Client: The target is a CARD domain-containing protein: MDEKHKELLELHRSKFVRAIDVDRIYSILKSADVLSDDDISTINSQTSKTAKVEKLLDILPSKGMLAFQNLCHALETTYPHLLTLMFLGGNHKNATVATLTI

The starting nanobody is: QVQLVESGGGLVRTGGSLRLSCAASGSSSSILITKWYRQAPGLQREWIATIFSPVLQLYASSVEGRFTGSRENEETVYLYLNNLEPEDTAVYYCEVLAFPHLEYYWGQGTQVTVSS

The predicted pose of the binder on its target:
């Protein structure tokens, strides 16, 4: 994982732990070859939702150069508000929120 | 490194529609967030939309649900302009946040002209 991506992961760790249910993102991360079946078994062995996310975040830095990019793309459809917290610029003062279903 | 190309502009009558595209090219680029702006002659550049995802988008009140953004894939984003009015005449720009560097990149713009 790129060092800047590791820094962003740690900066936002508490937000991820509070918001993410790992079951919503497993198929996306598996399809992207970020997580193996063994990884999913290890994460699922944790006793709480927050402990599962903590374990996911501990594993991700070892999952290659595209791991953080693929996590962000998994959040696009599942937890898009986390993207706003990480990357929002200050130009939405007069904005109208719209949701598109594709 | 990352190059952005806006396209899809042109001349259209009042009430018409256009689809603008913003395409990223370059080594391993992947669009995460897209912002759309426009600039009419003699005016400052105006923010009009931010596309975070298929399910989360922000729009300026001036476009009042007439404009709709979408992402085709990791390299291409669209902005649908509907019910166009002469006041929508401007150069339209995209600005994207893209991997791998998480930096913003600008396009060169595409002209939209709405005739009465």

Where do they meet?

Consultant: Binder CDR1 and CDR3 cover a helical face around target H5, F68, C72 and F87. CDR2 rests against target P80, T84 and L88 and pairs with the strand at T96 to A98. Numbering is sequential along each chain, not an antibody scheme. All structures and binding effects here are computed, not measured.

Client: What do F52Y, L56I and L58V do in CDR2?

Consultant: This candidate is predicted to bind worse. The original side chains cover target P80, T84, L88 and V97. An added hydroxyl and altered branching may spoil that fit, but there is no reliable pose to check.

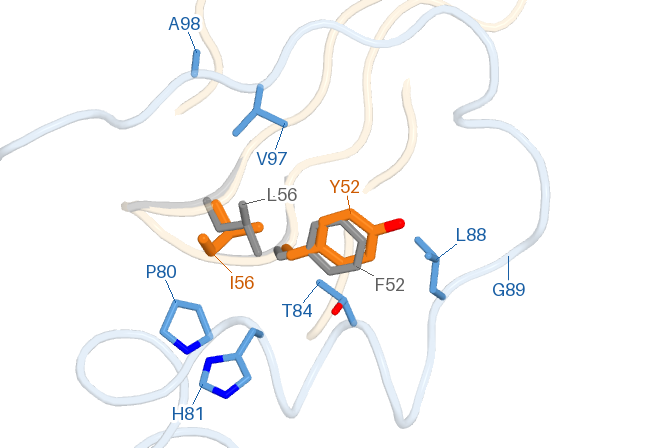
F52Y and L56I near target P80, T84 and L88, with old side chains gray, new ones orange and target residues blue. Dashes in these pictures mark polar contacts in a single prediction; the text counts only contacts that most of the models share.

Client: And S30L and L32E in CDR1, with V55M in CDR2?

Consultant: They are predicted to be deleterious, so the starting design remains the current lead. S30 hydrogen-bonds to target H73, L32 touches target F87, and V55 meets target P80. The new placement is uncertain, but losing a hydroxyl or putting charge beside an aromatic ring could be costly.

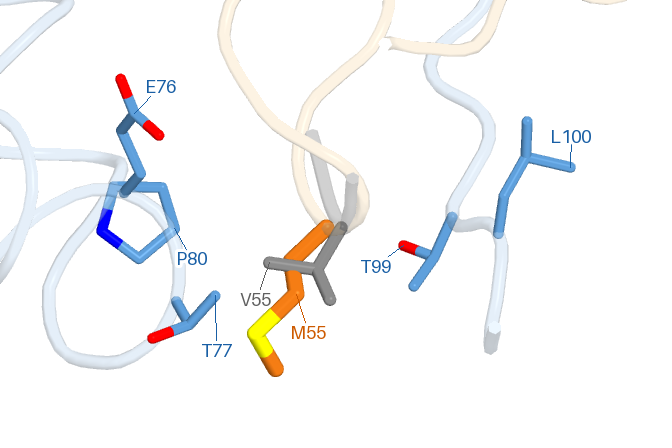
V55M near target E76, T77 and P80.

Client: What about Y59R in CDR2 and H101G in CDR3?

Consultant: The pair is predicted to bind better and becomes the current lead. R59 gives up tyrosine's packing against target A98, but keeps the backbone pairing with target T96 and adds a hydrogen bond there. V55 gains backbone pairing with target L100, while CDR3 loses hydrogen bonds to target H5 and F87. Position 101 has no steady contact before or after, and neither edit can be credited alone.

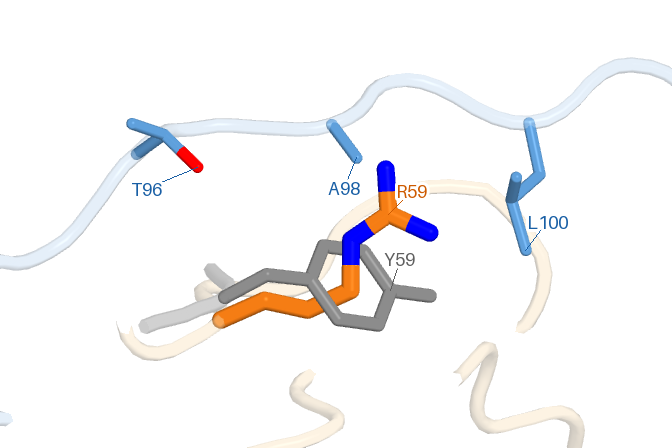
Y59R near target T96 and A98.

Client: How do P54E and L58V in CDR2 fare with F99W in CDR3?

Consultant: Predicted binding is far worse, with no dependable pose. P54 only grazes the target, but L58 lies against target H92 and V97, and F99 nestles among target H5, F68, Q69 and C72. Valine may leave a gap, and tryptophan may crowd its neighbours.

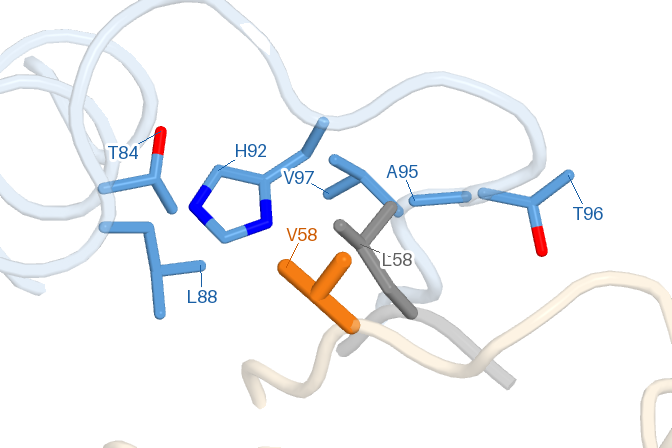
L58V near target H92 and V97.

Client: Suppose P54E comes with V55R and Q57I, all in CDR2?

Consultant: That combination is predicted to be beneficial and is carried forward. R55 rests on target T77, whereas valine contacted target P80 and L100. I57 preserves the backbone bond to target A98, and its branched side chain may favor the strand shape. E54 stays peripheral, while L56 gains contact with target L83.

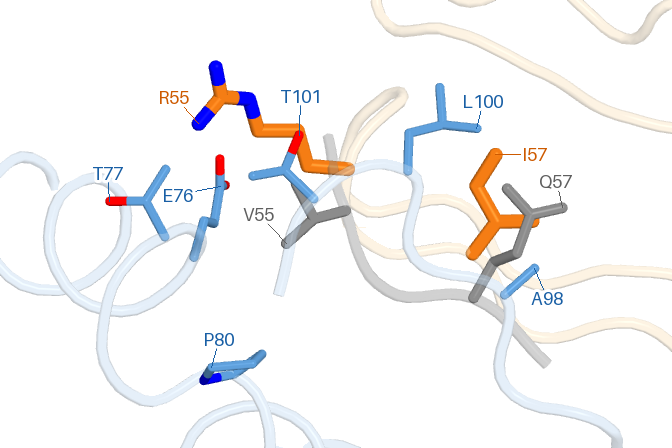
V55R and Q57I near target E76, T77 and A98.

Client: What does F99W do alone?

Consultant: It is predicted to bind far worse. Phenylalanine fits among target H5, F68, Q69 and C72, while the tryptophan candidate has no clear placement. The pocket probably cannot take the larger ring.

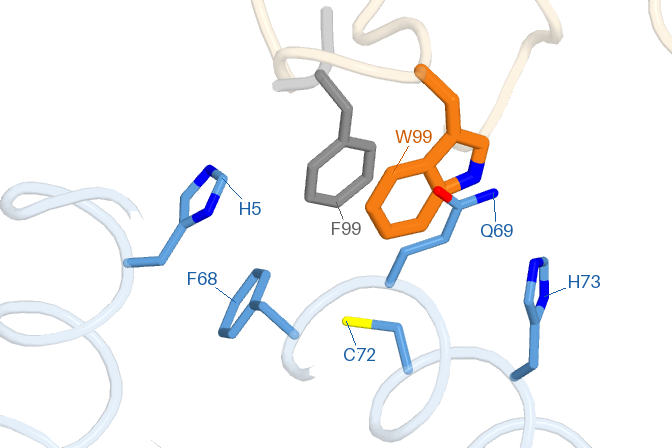
F99W near target H5, F68, Q69 and C72.

Client: And L58V together with F99W?

Consultant: Again, the candidate is predicted to bind much worse. Shortening L58 could weaken its packing against target L88, H92 and V97, but F99W is damaging by itself, so valine's share is unknown.

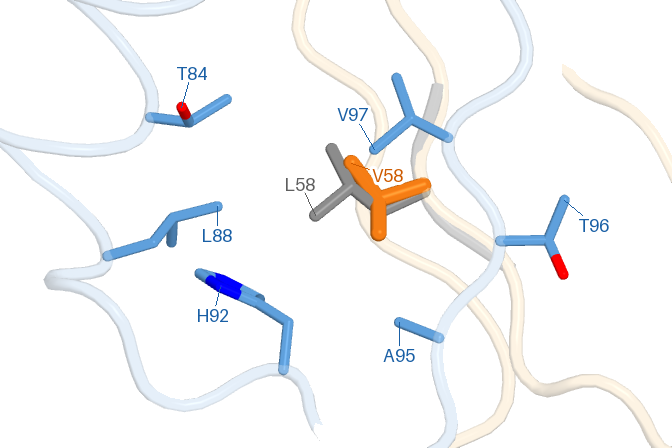
L58V near target L88, H92 and V97.

Client: What of F52S and R59P in CDR2, plus L102P in CDR3?

Consultant: They are predicted to be strongly deleterious. F52 covers target L83 and L88, R59 pairs with target T96, and L102 touches target K4, H5 and F87. No convincing pose emerges, but serine plausibly sacrifices hydrophobic packing, and proline lacks the backbone NH used in strand pairing.

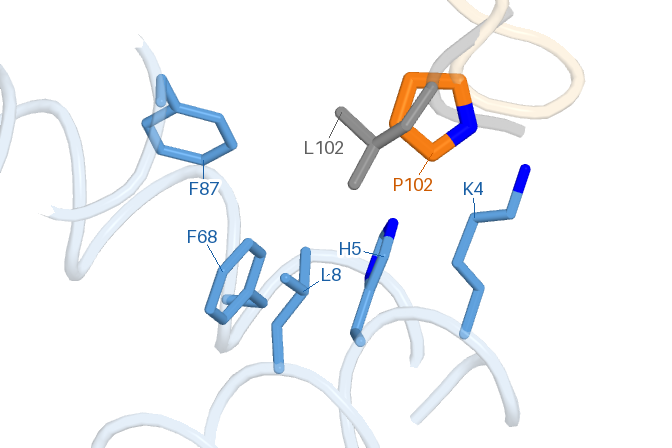
L102P near target K4, H5 and F87.

Client: How about I57R, R59Y and F99L?

Consultant: This candidate is predicted to bind far worse, and its contacts are unresolved. Positions 57 and 59 hold target A98 and T96 through backbone bonds, which tyrosine also managed at 59. Losing F99's ring beside target F68 is therefore a suspect, though unproven.

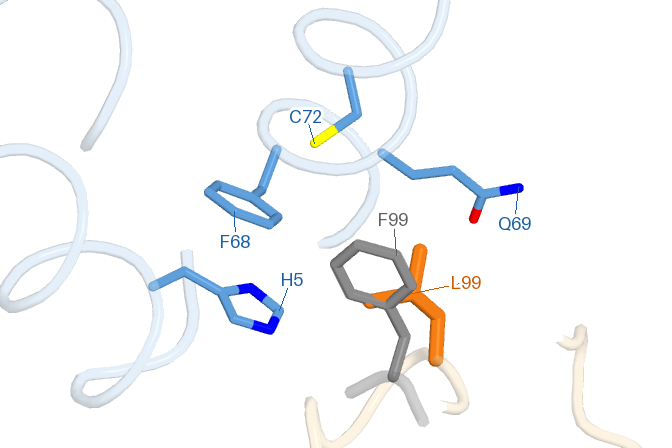
F99L near target H5, F68 and C72.

Client: What happens with just L32V in CDR1?

Consultant: It is predicted to be highly deleterious here. L32 leans on target F87, and the shorter valine may support that patch poorly with its present neighbours. There is no trustworthy pose to confirm this.

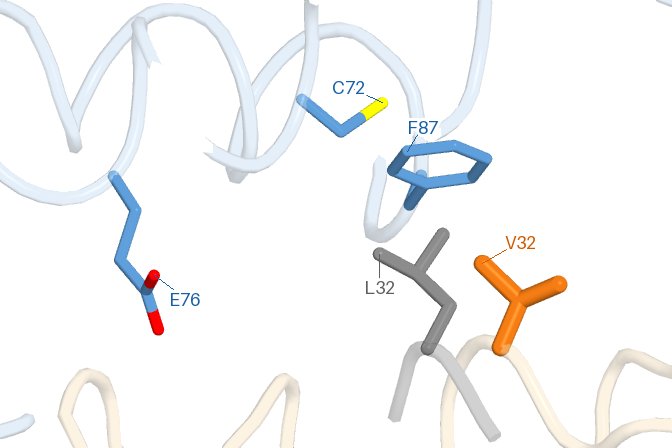
L32V near target C72, E76 and F87.

Client: And K35D in CDR1, with L97V and F99L in CDR3?

Consultant: Binding is predicted to be much worse, without a settled pose. K35 only brushes target L88, L97 contacts target F87, and F99 fills the pocket by target F68. Trimming both hydrophobic side chains may loosen the fit, and the charge reversal could also contribute.

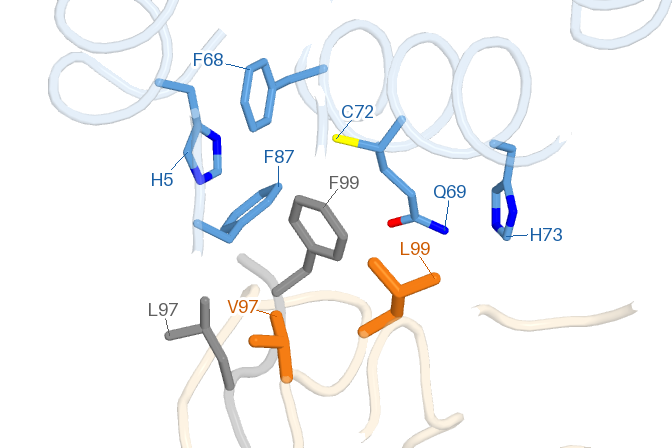
F99L and L97V near target F68, C72 and F87.

Client: What about E103R in CDR3?

Consultant: It is predicted to bind far worse. E103 has no steady target contact and the candidate cannot be placed reliably, so the contacts do not explain this result.

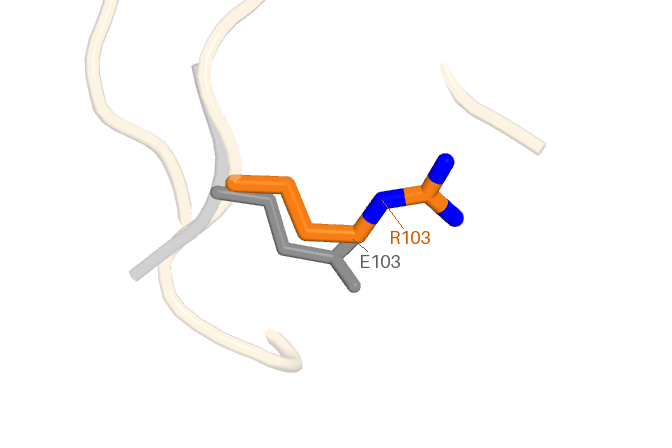
E103R, with no target residue close enough to be drawn.

Client: And the binder's P100A, in the same loop?

Consultant: That edit is predicted to be strongly beneficial and joins the current lead. Proline's backbone hydrogen-bonds to target H5; with alanine, which merely skims target D2, F99's backbone takes that role. Framework E74 also gains a hydrogen bond to target H73, although some contacts go, including L102's with target F87. Removing proline's constraint may let the loop settle more favorably.

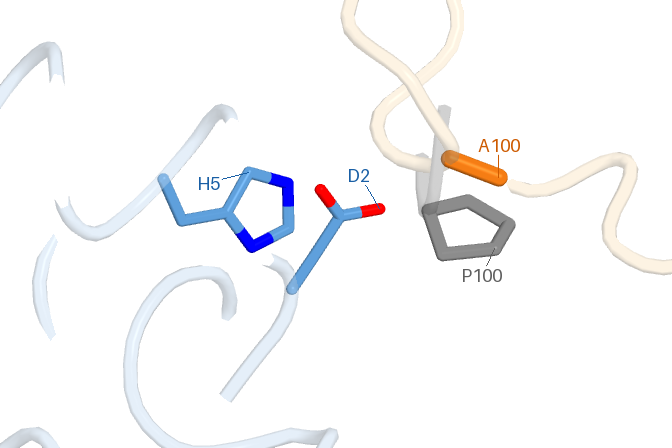
P100A near target D2 and H5.

Client: What do L32V and I33L in CDR1 do with A98I in CDR3?

Consultant: The candidate is predicted to bind better and becomes the current lead. V32 keeps contact with target F87, and L33 reaches target L88 as well as F87. Binder position 98 has no steady contact either way. Since L32V alone hurts in the earlier background, its effect seems to depend on its surroundings, perhaps L33, I98 or A100.

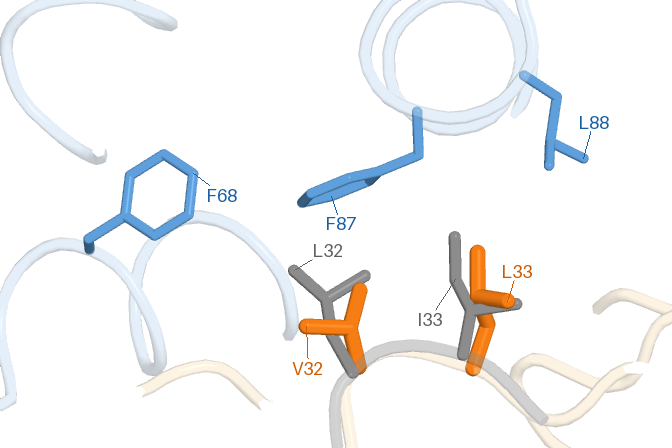
I33L and L32V near target F87 and L88.

Client: How do F52D, E54D and L102V fare?

Consultant: They are predicted to be severely deleterious. F52 now spans target L83, T84, F87 and L88, a largely nonpolar patch likely to disfavor aspartate. E54 is marginal, while L102 meets target K4, H5 and L8, which valine may not reach. The new contacts cannot be assigned.

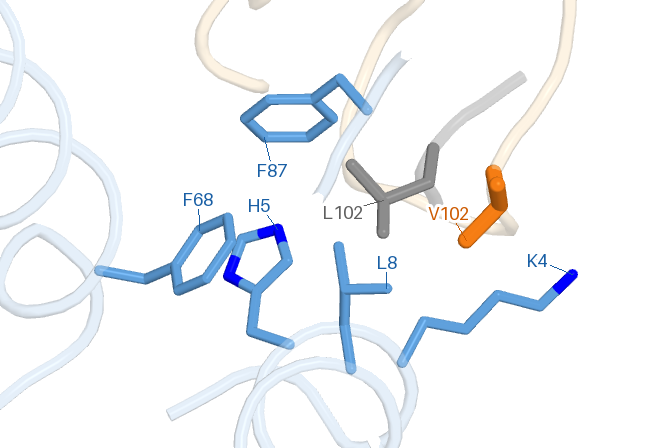
L102V near target K4, H5 and L8.

Client: And R55T, L56G and L58F in CDR2?

Consultant: This candidate is predicted to bind far worse, with no credible pose. Threonine cannot keep R55's present salt bridge to target E76, and glycine removes the side chain covering target P80, L83 and T84. Phenylalanine may also crowd L58's place by target L88, H92 and V97.

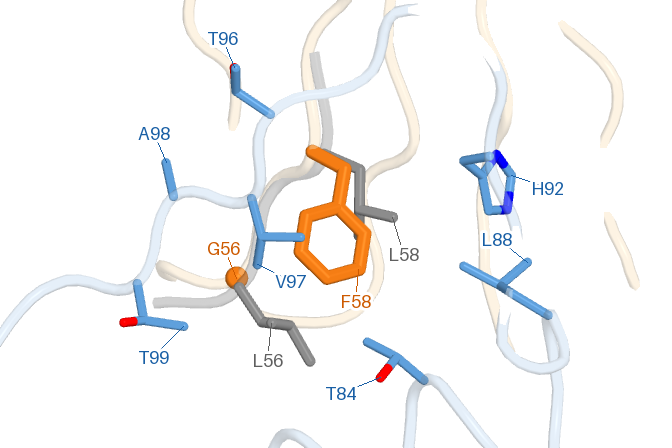
L58F and L56G near target T84, L88 and V97.

Client: Which design is best overall?

Consultant: The one carrying L32V, I33L, P54E, V55R, Q57I, Y59R, A98I, P100A and H101G, which is predicted to bind far better than the start: QVQLVESGGGLVRTGGSLRLSCAASGSSSSIVLTKWYRQAPGLQREWIATIFSERLILRASSVEGRFTGSRENEETVYLYLNNLEPEDTAVYYCEVLIFAGLEYYWGQGTQVTVSS

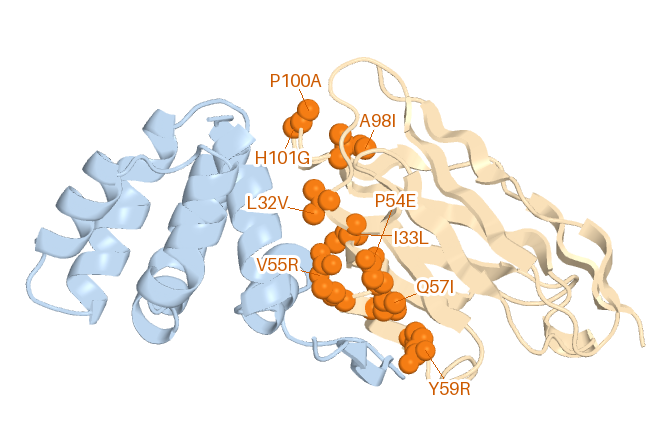
The final complex, with the target pale blue, the binder pale orange and side chains that differ from the start as orange spheres.

Client: So what does this target want from a binder?

Consultant: The predictions favor hydrophobic cover over target F87 and L88, supplied by binder V32, L33, F52 and L97, with leucines at 56, 58 and 102 extending the packing. They favor phenylalanine at 99 beside target F68 and C72, followed by alanine rather than proline. In CDR2, they favor backbone pairing from 55, 57 and 59 to target L100, A98 and T96, with arginine at 55 facing target E76.

The clearest edits to avoid are F99W, E103R, and L32V without its accompanying changes. Combined edits also argue, less directly, against putting charge on the nonpolar patch, shrinking F52, L56 or F99, and placing proline in the pairing strand.